# Shaping a nanobody against an AbiEii/AbiGii family toxin

Our starting design was a 124-residue nanobody that sat against a largely helical patch of its target, a nucleotidyl transferase AbiEii/AbiGii toxin family protein from Bacillota. Every structure and binding effect here was computed, and none was measured.

The target, possibly one domain of the full protein: MKVQSIERTLADKIFAICDYYLQDNITRHSRHLYDIYKLLPLVPLDDTFKNLILEVRNIRATSPICPSANPNISISKLLRQIVEKQSYKTDYDTLTIGLLDEKIPYNTAITALLEIIKSNIFE

The starting nanobody: QVQLQESGGGLVQTGGSLRLSCKASGRDFSRLNMAWSRQAPGKQREFVASIDSSGSSTYYSGSVKGRFTVSRDNAKETVYLQMNDLKPEDSAVYYCAAVRDYYDDGEDLIDVYWGRGTQVTVSS

The predicted pose of the binder on its target:
């Protein structure tokens, strides 16, 4: 029994933020970081979600614009790089923050990626 | 905008049952994915169960699977959590959450709405 709307959305957003990073296409896409932060409390990072990730990856791998779905790509490594390089910070601070009703700062939103990395759900 | 109000919490003995309700007010309940989370004192909020906008897909945390059932009644704009075989570790404030299912191009922000919570206390 899988709920694909909330969990699927989270999985798609994680792949999307990695895809934009790989394509060096950051502008206007840091909002996905905020979305991941908002969705994470509603999704357990367990074996059921891990199975959904595999399903989503298989679907996305049929698209030439989804490089992060390649099974040889480490999502955990990409997420670490995104955090370490602060690849989305400038876009977030200049564009995304202006869209938010409650101003969630970049340093708060990025903690969602750290939690995902710690969970080893993409290992 | 969506407002969520939980009800049905209370005190119950180990092995007992409760049914929680979450009434949604606002527009477009049929386009909302609904979830239940809970938070015990001193612990992080944790996912319990969710049900998609159509009612056809449900998901449960491992700690409640087989004991809890999530359901929805779109005509009443209400989501339910039937909790059976309750244990002291189920004691928590239970929160209802709603996430709009509209997402056609990935450019819109995710809207998440939370209720105020209802207390469930399971005595040994």
């Amino acid at each position: 029994m899988k709920v694909q709307s909330i969990e699927r959305t989270l999985a798609d957003k994680i792949f999307a933020i990695c895809d934009y990073y790989l394509q060096d296409n950051i502008t206007r896409h840091s909002r996905h970081l905020y979305d991941i932060y908002k969705l994470l409390p509603l999704v357990p990072l367990d074996d059921t979600f891990k199975n959904l990730i595999l399903e989503v990856r298989n679907i996305r791998a049929t698209s030439p614009i989804c490089p992060s779905a390649n099974p040889n790509i480490s999502i955990s490594k990409l997420l670490r790089q995104i955090v370490e390089k602060q690849s989305y910070k400038t876009d977030y601070d200049t564009l995304t923050i202006g869209l938010l009703d409650e101003k969630i700062p970049y340093n708060t939103a990025i903690t969602a990626l750290l939690e995902i990395i710690k969970s080893n759900i993409f290992e | 905008q969506v407002q969520l109000q939980e009800s049905g919490g209370g005190l119950v003995q180990t092995g007992g049952s409760l049914r929680l309700s979450c009434k949604a007010s606002g527009r477009d309940f049929s386009r909302l994915n609904m979830a239940w989370s809970r938070q015990a004192p001193g612990k992080q909020r944790e996912f319990v169960a969710s049900i998609d906008s159509s009612g056809s897909s449900t998901y449960y945390s491992g700690s409640v699977k087989g004991r809890f059932t999530v359901s929805r009644d779109n005509a009443k704009e209400t989501v339910y959590l039937q909790m059976n075989d309750l244990k002291p570790e189920d004691s928590a404030v239970y929160y209802c959450a709603a996430v709009r299912d509209y997402y056609d191009d990935g450019e819109d922000l995710i809207d998440v709405y939370w209720g105020r919570g209802t207390q469930v206390t399971v005595s040994s």

Numbering runs sequentially along each chain, with no antibody scheme. CDR3 supplied most of the contacts: the binder's G106, E107 and L109 gathered around target R31, I110 lay against target K13, D35 and L39, and V112 met target K38. The binder's N33 and V99 touched target I6, and its Y59 rested on target E7 and T48. Its A97 joined framework residues F47 and W114 around target L42.

Each trial modified the best design so far, which we will call the baseline. Mutations always refer to the binder.

## 1. N33W and T58L

We began with N33W in CDR1, where asparagine lay against target I6, and T58L in CDR2, where threonine had no lasting contact. Computed binding went down sharply, and the variant could not be placed reliably on the target. Tryptophan may have been too bulky, but the two mutations could not be judged separately.

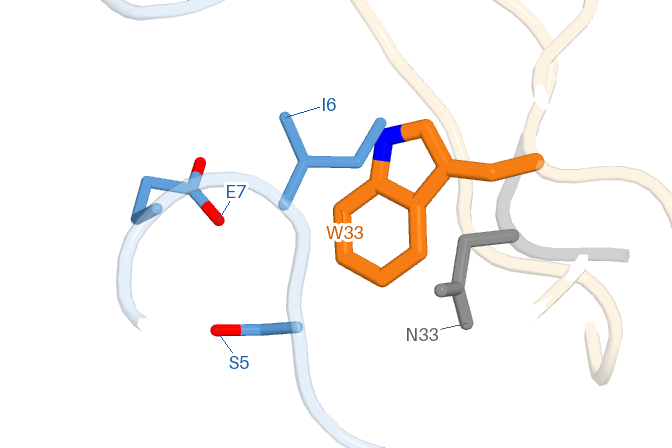
N33W near target S5, I6 and E7, with the old side chain in gray, the new one in orange and target residues in blue. The close-ups each come from a single predicted structure, whose polar contacts are dashed; only those that persist from model to model count as bonds in the text.

## 2. D52E and L109F

D52E lengthened a CDR2 acid that grazed target V3 and S5, while L109F replaced a CDR3 leucine nestled among target R31, Y34, L99 and L100. The pair was far inferior by the score. With no trustworthy structure, we could not tell which larger side chain was responsible.

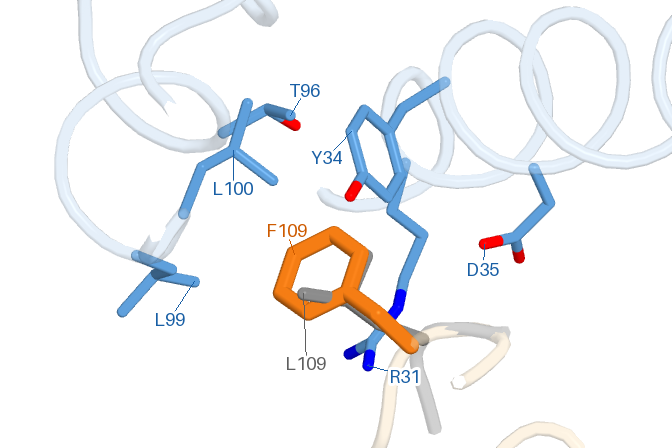
L109F among target R31, Y34, D35, T96, L99 and L100.

## 3. N33S and I110H

N33S shortened the residue beside target I6. With it came I110H in CDR3, where isoleucine touched target K13, D35 and L39 and hydrogen-bonded to D35 through its backbone. This variant underperformed badly in silico, and its placement was uncertain. A polar ring might sit poorly against L39, though the serine could equally have been at fault.

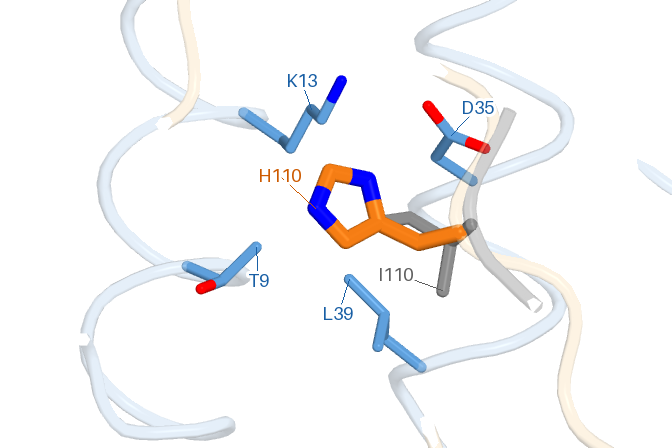
I110H beside target T9, K13, D35 and L39.

## 4. N33T

Now N33T came alone, exchanging the asparagine against target I6 for threonine. It was expected to hurt binding severely, and no dependable binding arrangement emerged. Since threonine is similar in size and also polar, we can infer that this site depended on something more specific, perhaps the shape or hydrogen bonding of the amide.

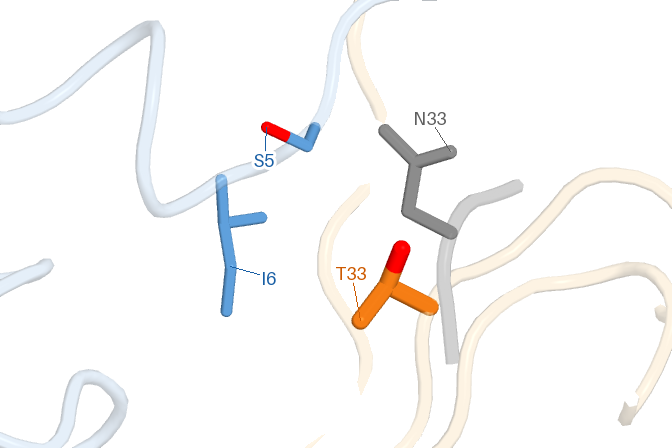
N33T next to target S5 and I6.

## 5. N33F and I110K

N33F put an aromatic ring at the contact with target I6, and I110K put a positive charge where isoleucine met target K13, D35 and L39. Computed binding dropped steeply, again without a reliable complex. Lysine might have been repelled by K13, but a change at position 33 had already proved enough to cause such a loss.

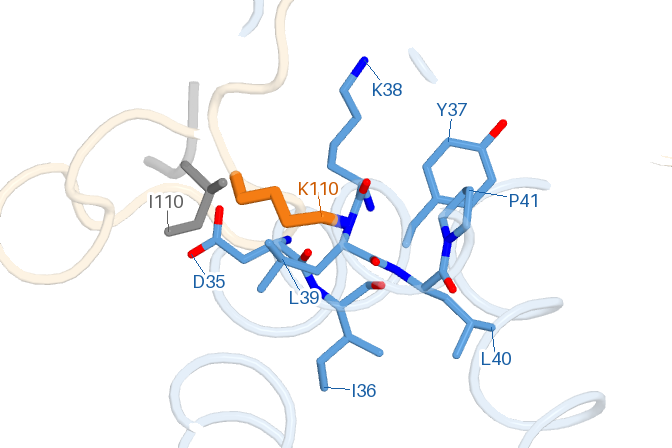
I110K, with the variant superimposed on the earlier design's pose, near target D35 through P41.

## 6. E107G

E107G removed a CDR3 glutamate that held target R31 by both a salt bridge and a backbone hydrogen bond. By the score, the variant was about level with the baseline, which we kept. Glycine preserved the backbone bond, so the lost salt bridge apparently contributed little, as is common for exposed ion pairs.

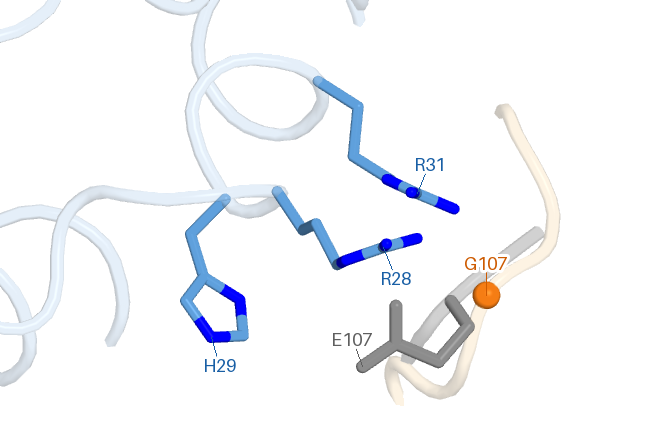
E107G alongside target R28, H29 and R31.

## 7. L109F

L109F returned by itself, replacing the leucine against target R31, Y34, L99 and L100. Computed binding hardly moved, and the mutation was not retained. Phenylalanine kept those neighbors and added target T96, while the binder's V112 reached target L42. There was evidently room for a ring, which shifted suspicion for trial 2 toward D52E.

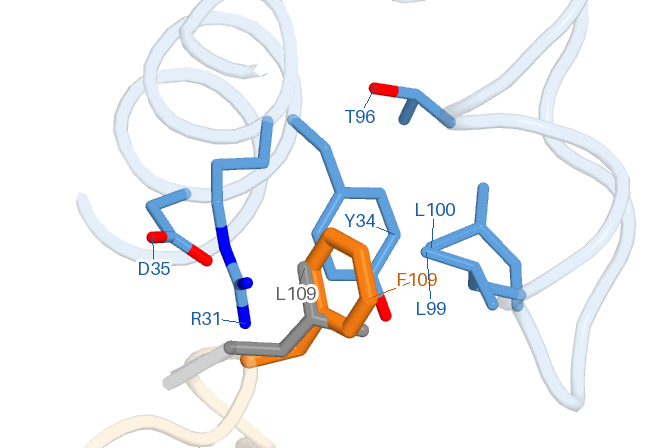
L109F with target R31, Y34, D35, T96, L99 and L100.

## 8. R31E

R31E reversed the charge of the binder's own R31, a CDR1 residue with no consistent target contact. The variant outperformed the baseline in silico by a wide margin and replaced it.

The glutamate made no stable contact either, but CDR3's contacts shifted. The binder's V99 reached target L39, and Y102 hydrogen-bonded to target R31. Its E107 gave up both links to that arginine and bonded to target H29, while L109 left target Y34. Removing a positive charge may have eased the approach to a site bearing several basic residues, but direct contacts did not explain the gain.

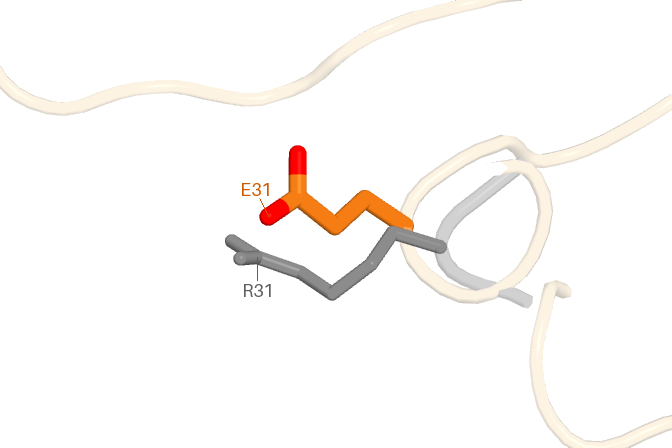
R31E, with no target residue near enough to be drawn.

## 9. L109H

In this new baseline, the binder's L109 leaned only on target R31, and we tested L109H. The result was essentially a tie by the score, so leucine stayed. Histidine still touched the arginine, and the binder's E107 settled against target H32. Meanwhile, I110 lost its backbone bond to target D35, and D52 lost contact with target S5. Gains and losses may have cancelled.

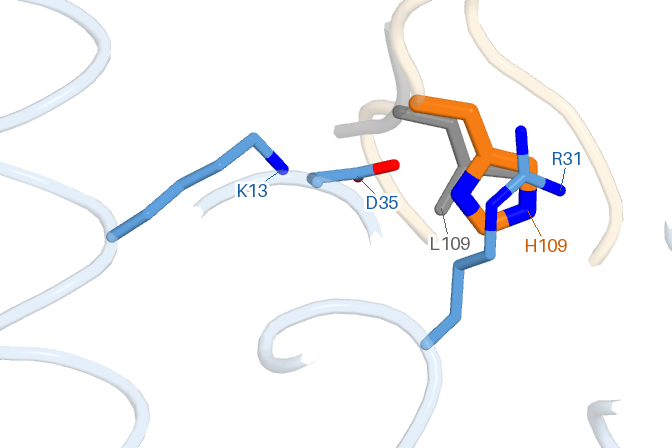
L109H near target K13, R31 and D35.

## 10. E107G and I110L

E107G now removed hydrogen bonds to target H29 and H32. I110L altered the residue lying against target K13, D35 and L39, whose backbone bonded to target R31 and D35. Computed binding went down heavily, and the complex could not be modelled with confidence. Leucine branches differently from isoleucine and may have fitted poorly. However, E107 had changed partners since trial 6, so glycine could no longer be assumed harmless.

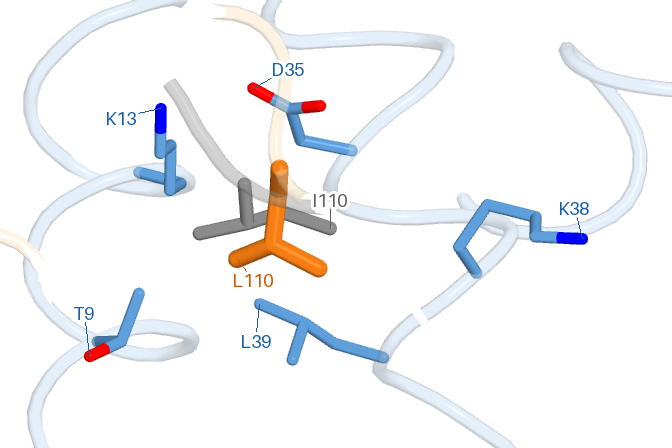
I110L surrounded by target T9, K13, D35, K38 and L39.

## 11. D52E

D52E was tried alone, at an aspartate that by now rested on target V3 and S5. It was markedly inferior by the score. Glutamate still touched S5 and even hydrogen-bonded to its backbone, but the V3 contact was gone. The extra methylene probably spoiled a close fit, consistent with trial 2, and a new hydrogen bond did not compensate.

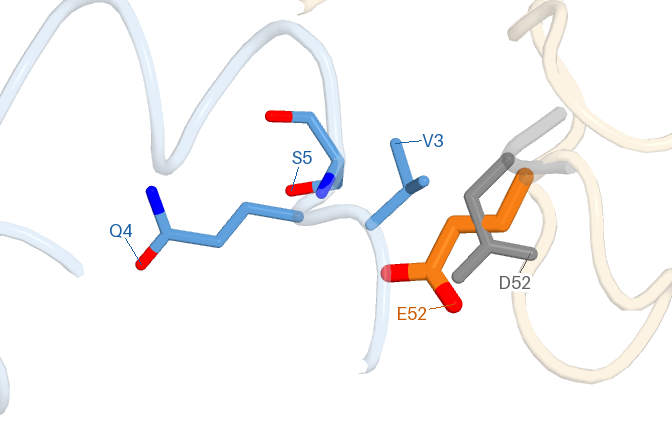
D52E beside target V3, Q4 and S5.

## 12. Y103D and L109Y

Both mutations fell in CDR3: Y103D at a tyrosine with no persistent contact, and L109Y at the leucine against target R31. Together they were expected to help binding, and they entered the baseline.

The binder's D103 stayed clear of the target. Its Y109 lay against target R31 and H32 and hydrogen-bonded to the backbone of target R28, as a ring tipped with a hydroxyl is well suited to do. That may have contributed, but so might the added negative charge, and neither mutation was tested alone.

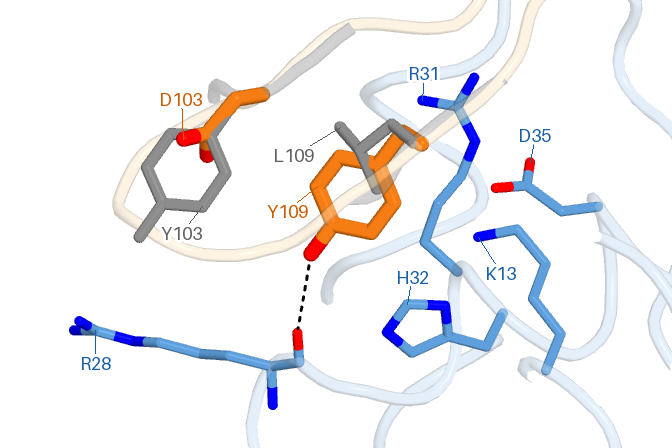
L109Y and Y103D, with target K13, R28, R31, H32 and D35.

## 13. N33D and D111K

N33D changed an asparagine that now hydrogen-bonded to the backbone of target Q4 as well as touching I6. D111K reversed a CDR3 charge paired with target R31. The variant underperformed substantially in silico.

New salt bridges joined the binder's D33 to target K2 and its K111 to target D101. However, the Q4 bond and the original salt bridge disappeared, as did the backbone bond from binder I110 to target R31. Aspartate lacks asparagine's side-chain donor, and lysine would repel arginine, so either could have done the damage.

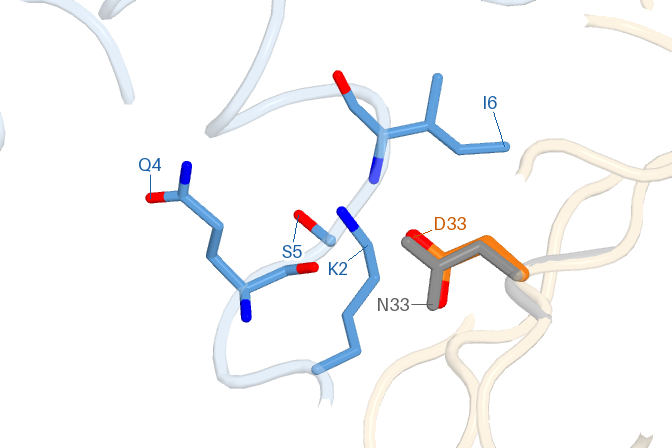
N33D near target K2, Q4, S5 and I6.

## 14. S54D and I110V

S54D replaced a CDR2 serine that brushed target V3, and I110V trimmed the isoleucine against target K13, D35 and L39. Computed binding stayed roughly where it was, and so did the baseline.

The binder's D54 found no regular partner, and its D52 came close to the like charge of target E7. Valine lost K13 but kept the other two neighbors and both backbone bonds, to target R31 and D35. Its beta branching, shared with isoleucine, may explain why it was tolerated.

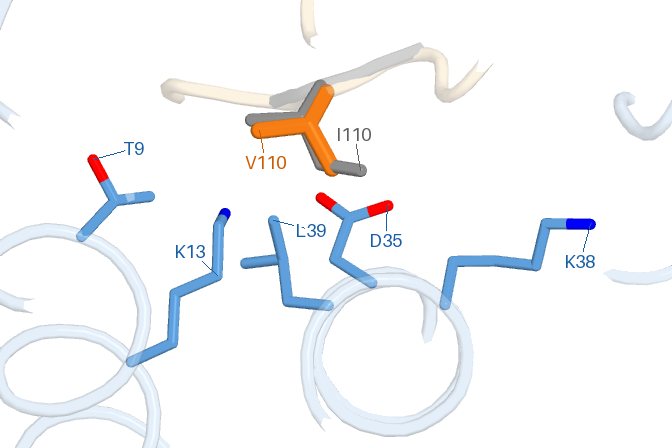
I110V among target T9, K13, D35, K38 and L39.

## 15. S54D and S57I

S54D came back with S57I, also in CDR2. The two serines had only skimmed target V3 and S5, respectively. This combination was superior by the score, and both mutations were carried forward.

The binder's I57 rested on target S5, while D54 lay against target K2 and formed a salt bridge with it. Binder D52 added another salt bridge to that lysine, S56 hydrogen-bonded to it, and binder D101 touched target V3. Since D54 had found no partner in trial 14, isoleucine may have helped seat the loop, though we could not divide the credit.

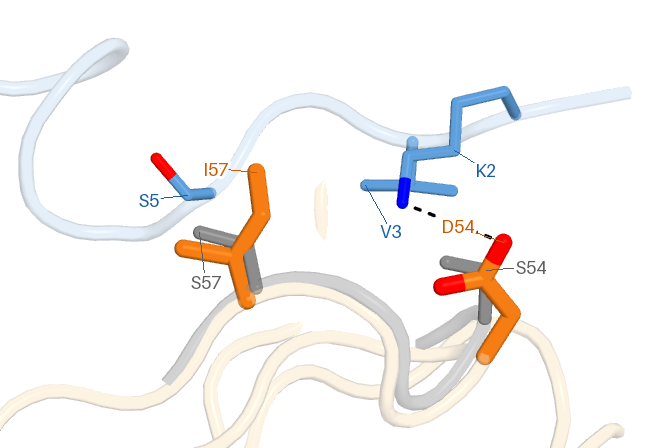
S54D and S57I facing target K2, V3 and S5.

## 16. D108N and Y109Q

D108N neutralized a CDR3 residue whose backbone bonded to target K13. Y109Q replaced the tyrosine that touched target R31 and H32 and bonded to the R28 backbone. The pair performed much like the baseline in silico and was set aside.

Asparagine kept the backbone bond and added another hydrogen bond to K13. Glutamine lost R28 and H32 but lay against R31 and bonded to it. Either these exchanges balanced, or tyrosine's extra contacts were not essential.

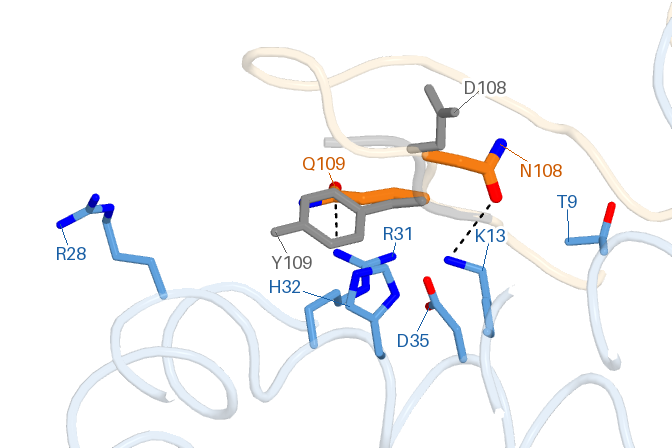
Y109Q and D108N, with target T9, K13, R28, R31, H32 and D35.

## 17. S56R and D108E

S56R replaced the CDR2 serine bonded to target K2, and D108E lengthened the acid whose backbone held target K13. They were expected neither to help nor to hurt appreciably, and we kept neither.

Glutamate preserved the backbone bond, which needs no particular side chain. Arginine made no lasting contact, and target K2 also lost its salt bridge to binder D52 and its packing against D54. The full network around K2 therefore seemed dispensable.

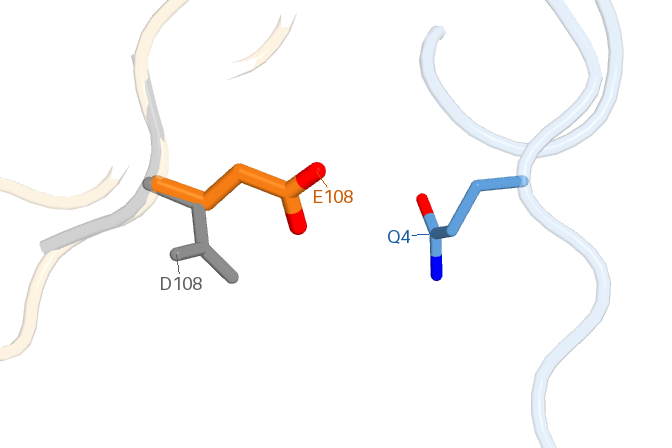
D108E, shown with target Q4.

## 18. E31T and Y109E

E31T removed a CDR1 charge that only brushed target V3. Y109E put an acid in place of the tyrosine contacting target R28, R31 and H32. Computed binding went down by a large amount.

Threonine had no consistent partner, and glutamate retained only target R31, now with a salt bridge. The binder's D104 gained contacts with target Q4, and G106 bonded to target K13, but binder D52, D54 and D101 lost packing on target S5, K2 and V3, respectively. Given trial 8, losing the charge at binder position 31 was a plausible cause, although Y109E could not be excluded.

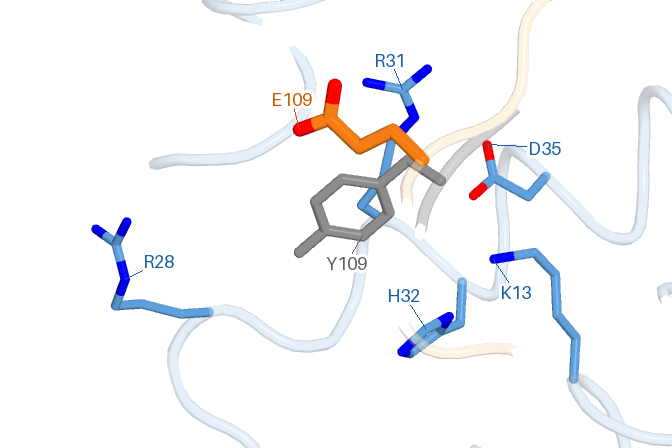
Y109E near target K13, R28, R31, H32 and D35.

## What this target wants from a binder

The best design came from trial 15 and carried R31E, S54D, S57I, Y103D and L109Y. It was far superior to the start by the score, with a confidently predicted interface.

Its sequence: QVQLQESGGGLVQTGGSLRLSCKASGRDFSELNMAWSRQAPGKQREFVASIDSDGSITYYSGSVKGRFTVSRDNAKETVYLQMNDLKPEDSAVYYCAAVRDYDDDGEDYIDVYWGRGTQVTVSS

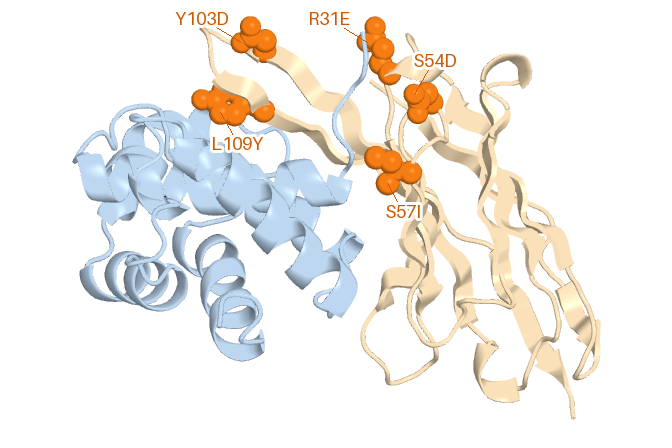
The whole final complex, with the target in pale blue, the binder in pale orange and side chains that differ from the start as orange spheres.

The predictions favored keeping the binder's N33, an amide bonded to the backbone of target Q4, and the short acid D52 beside target S5. At binder position 110, they favored a beta-branched hydrophobic residue against target D35 and L39, with backbone bonds to target R31 and D35. The binder's F47, A97, V99, V112 and W114 covered target I6, L39 and L42 throughout the final model's hydrophobic patch, though none was ever varied.

Around these anchors, the predictions favored glutamate over arginine at binder position 31, despite its minimal contact. They also favored two pairs, D54 with I57 near the start of the target chain, and D103 with Y109 in CDR3. Binder positions 108 and 109 accepted several side chains, and D111 was a natural partner for target R31.

The models argued against replacing the binder's N33 or lengthening D52. They also cautioned against histidine, lysine or leucine at 110, lysine at 111, and threonine at 31 or glutamate at 109, although each was tested only with another mutation. Finally, they gave no support to adding contacts for their own sake, since several variants gained a hydrogen bond or salt bridge while computed binding fell sharply.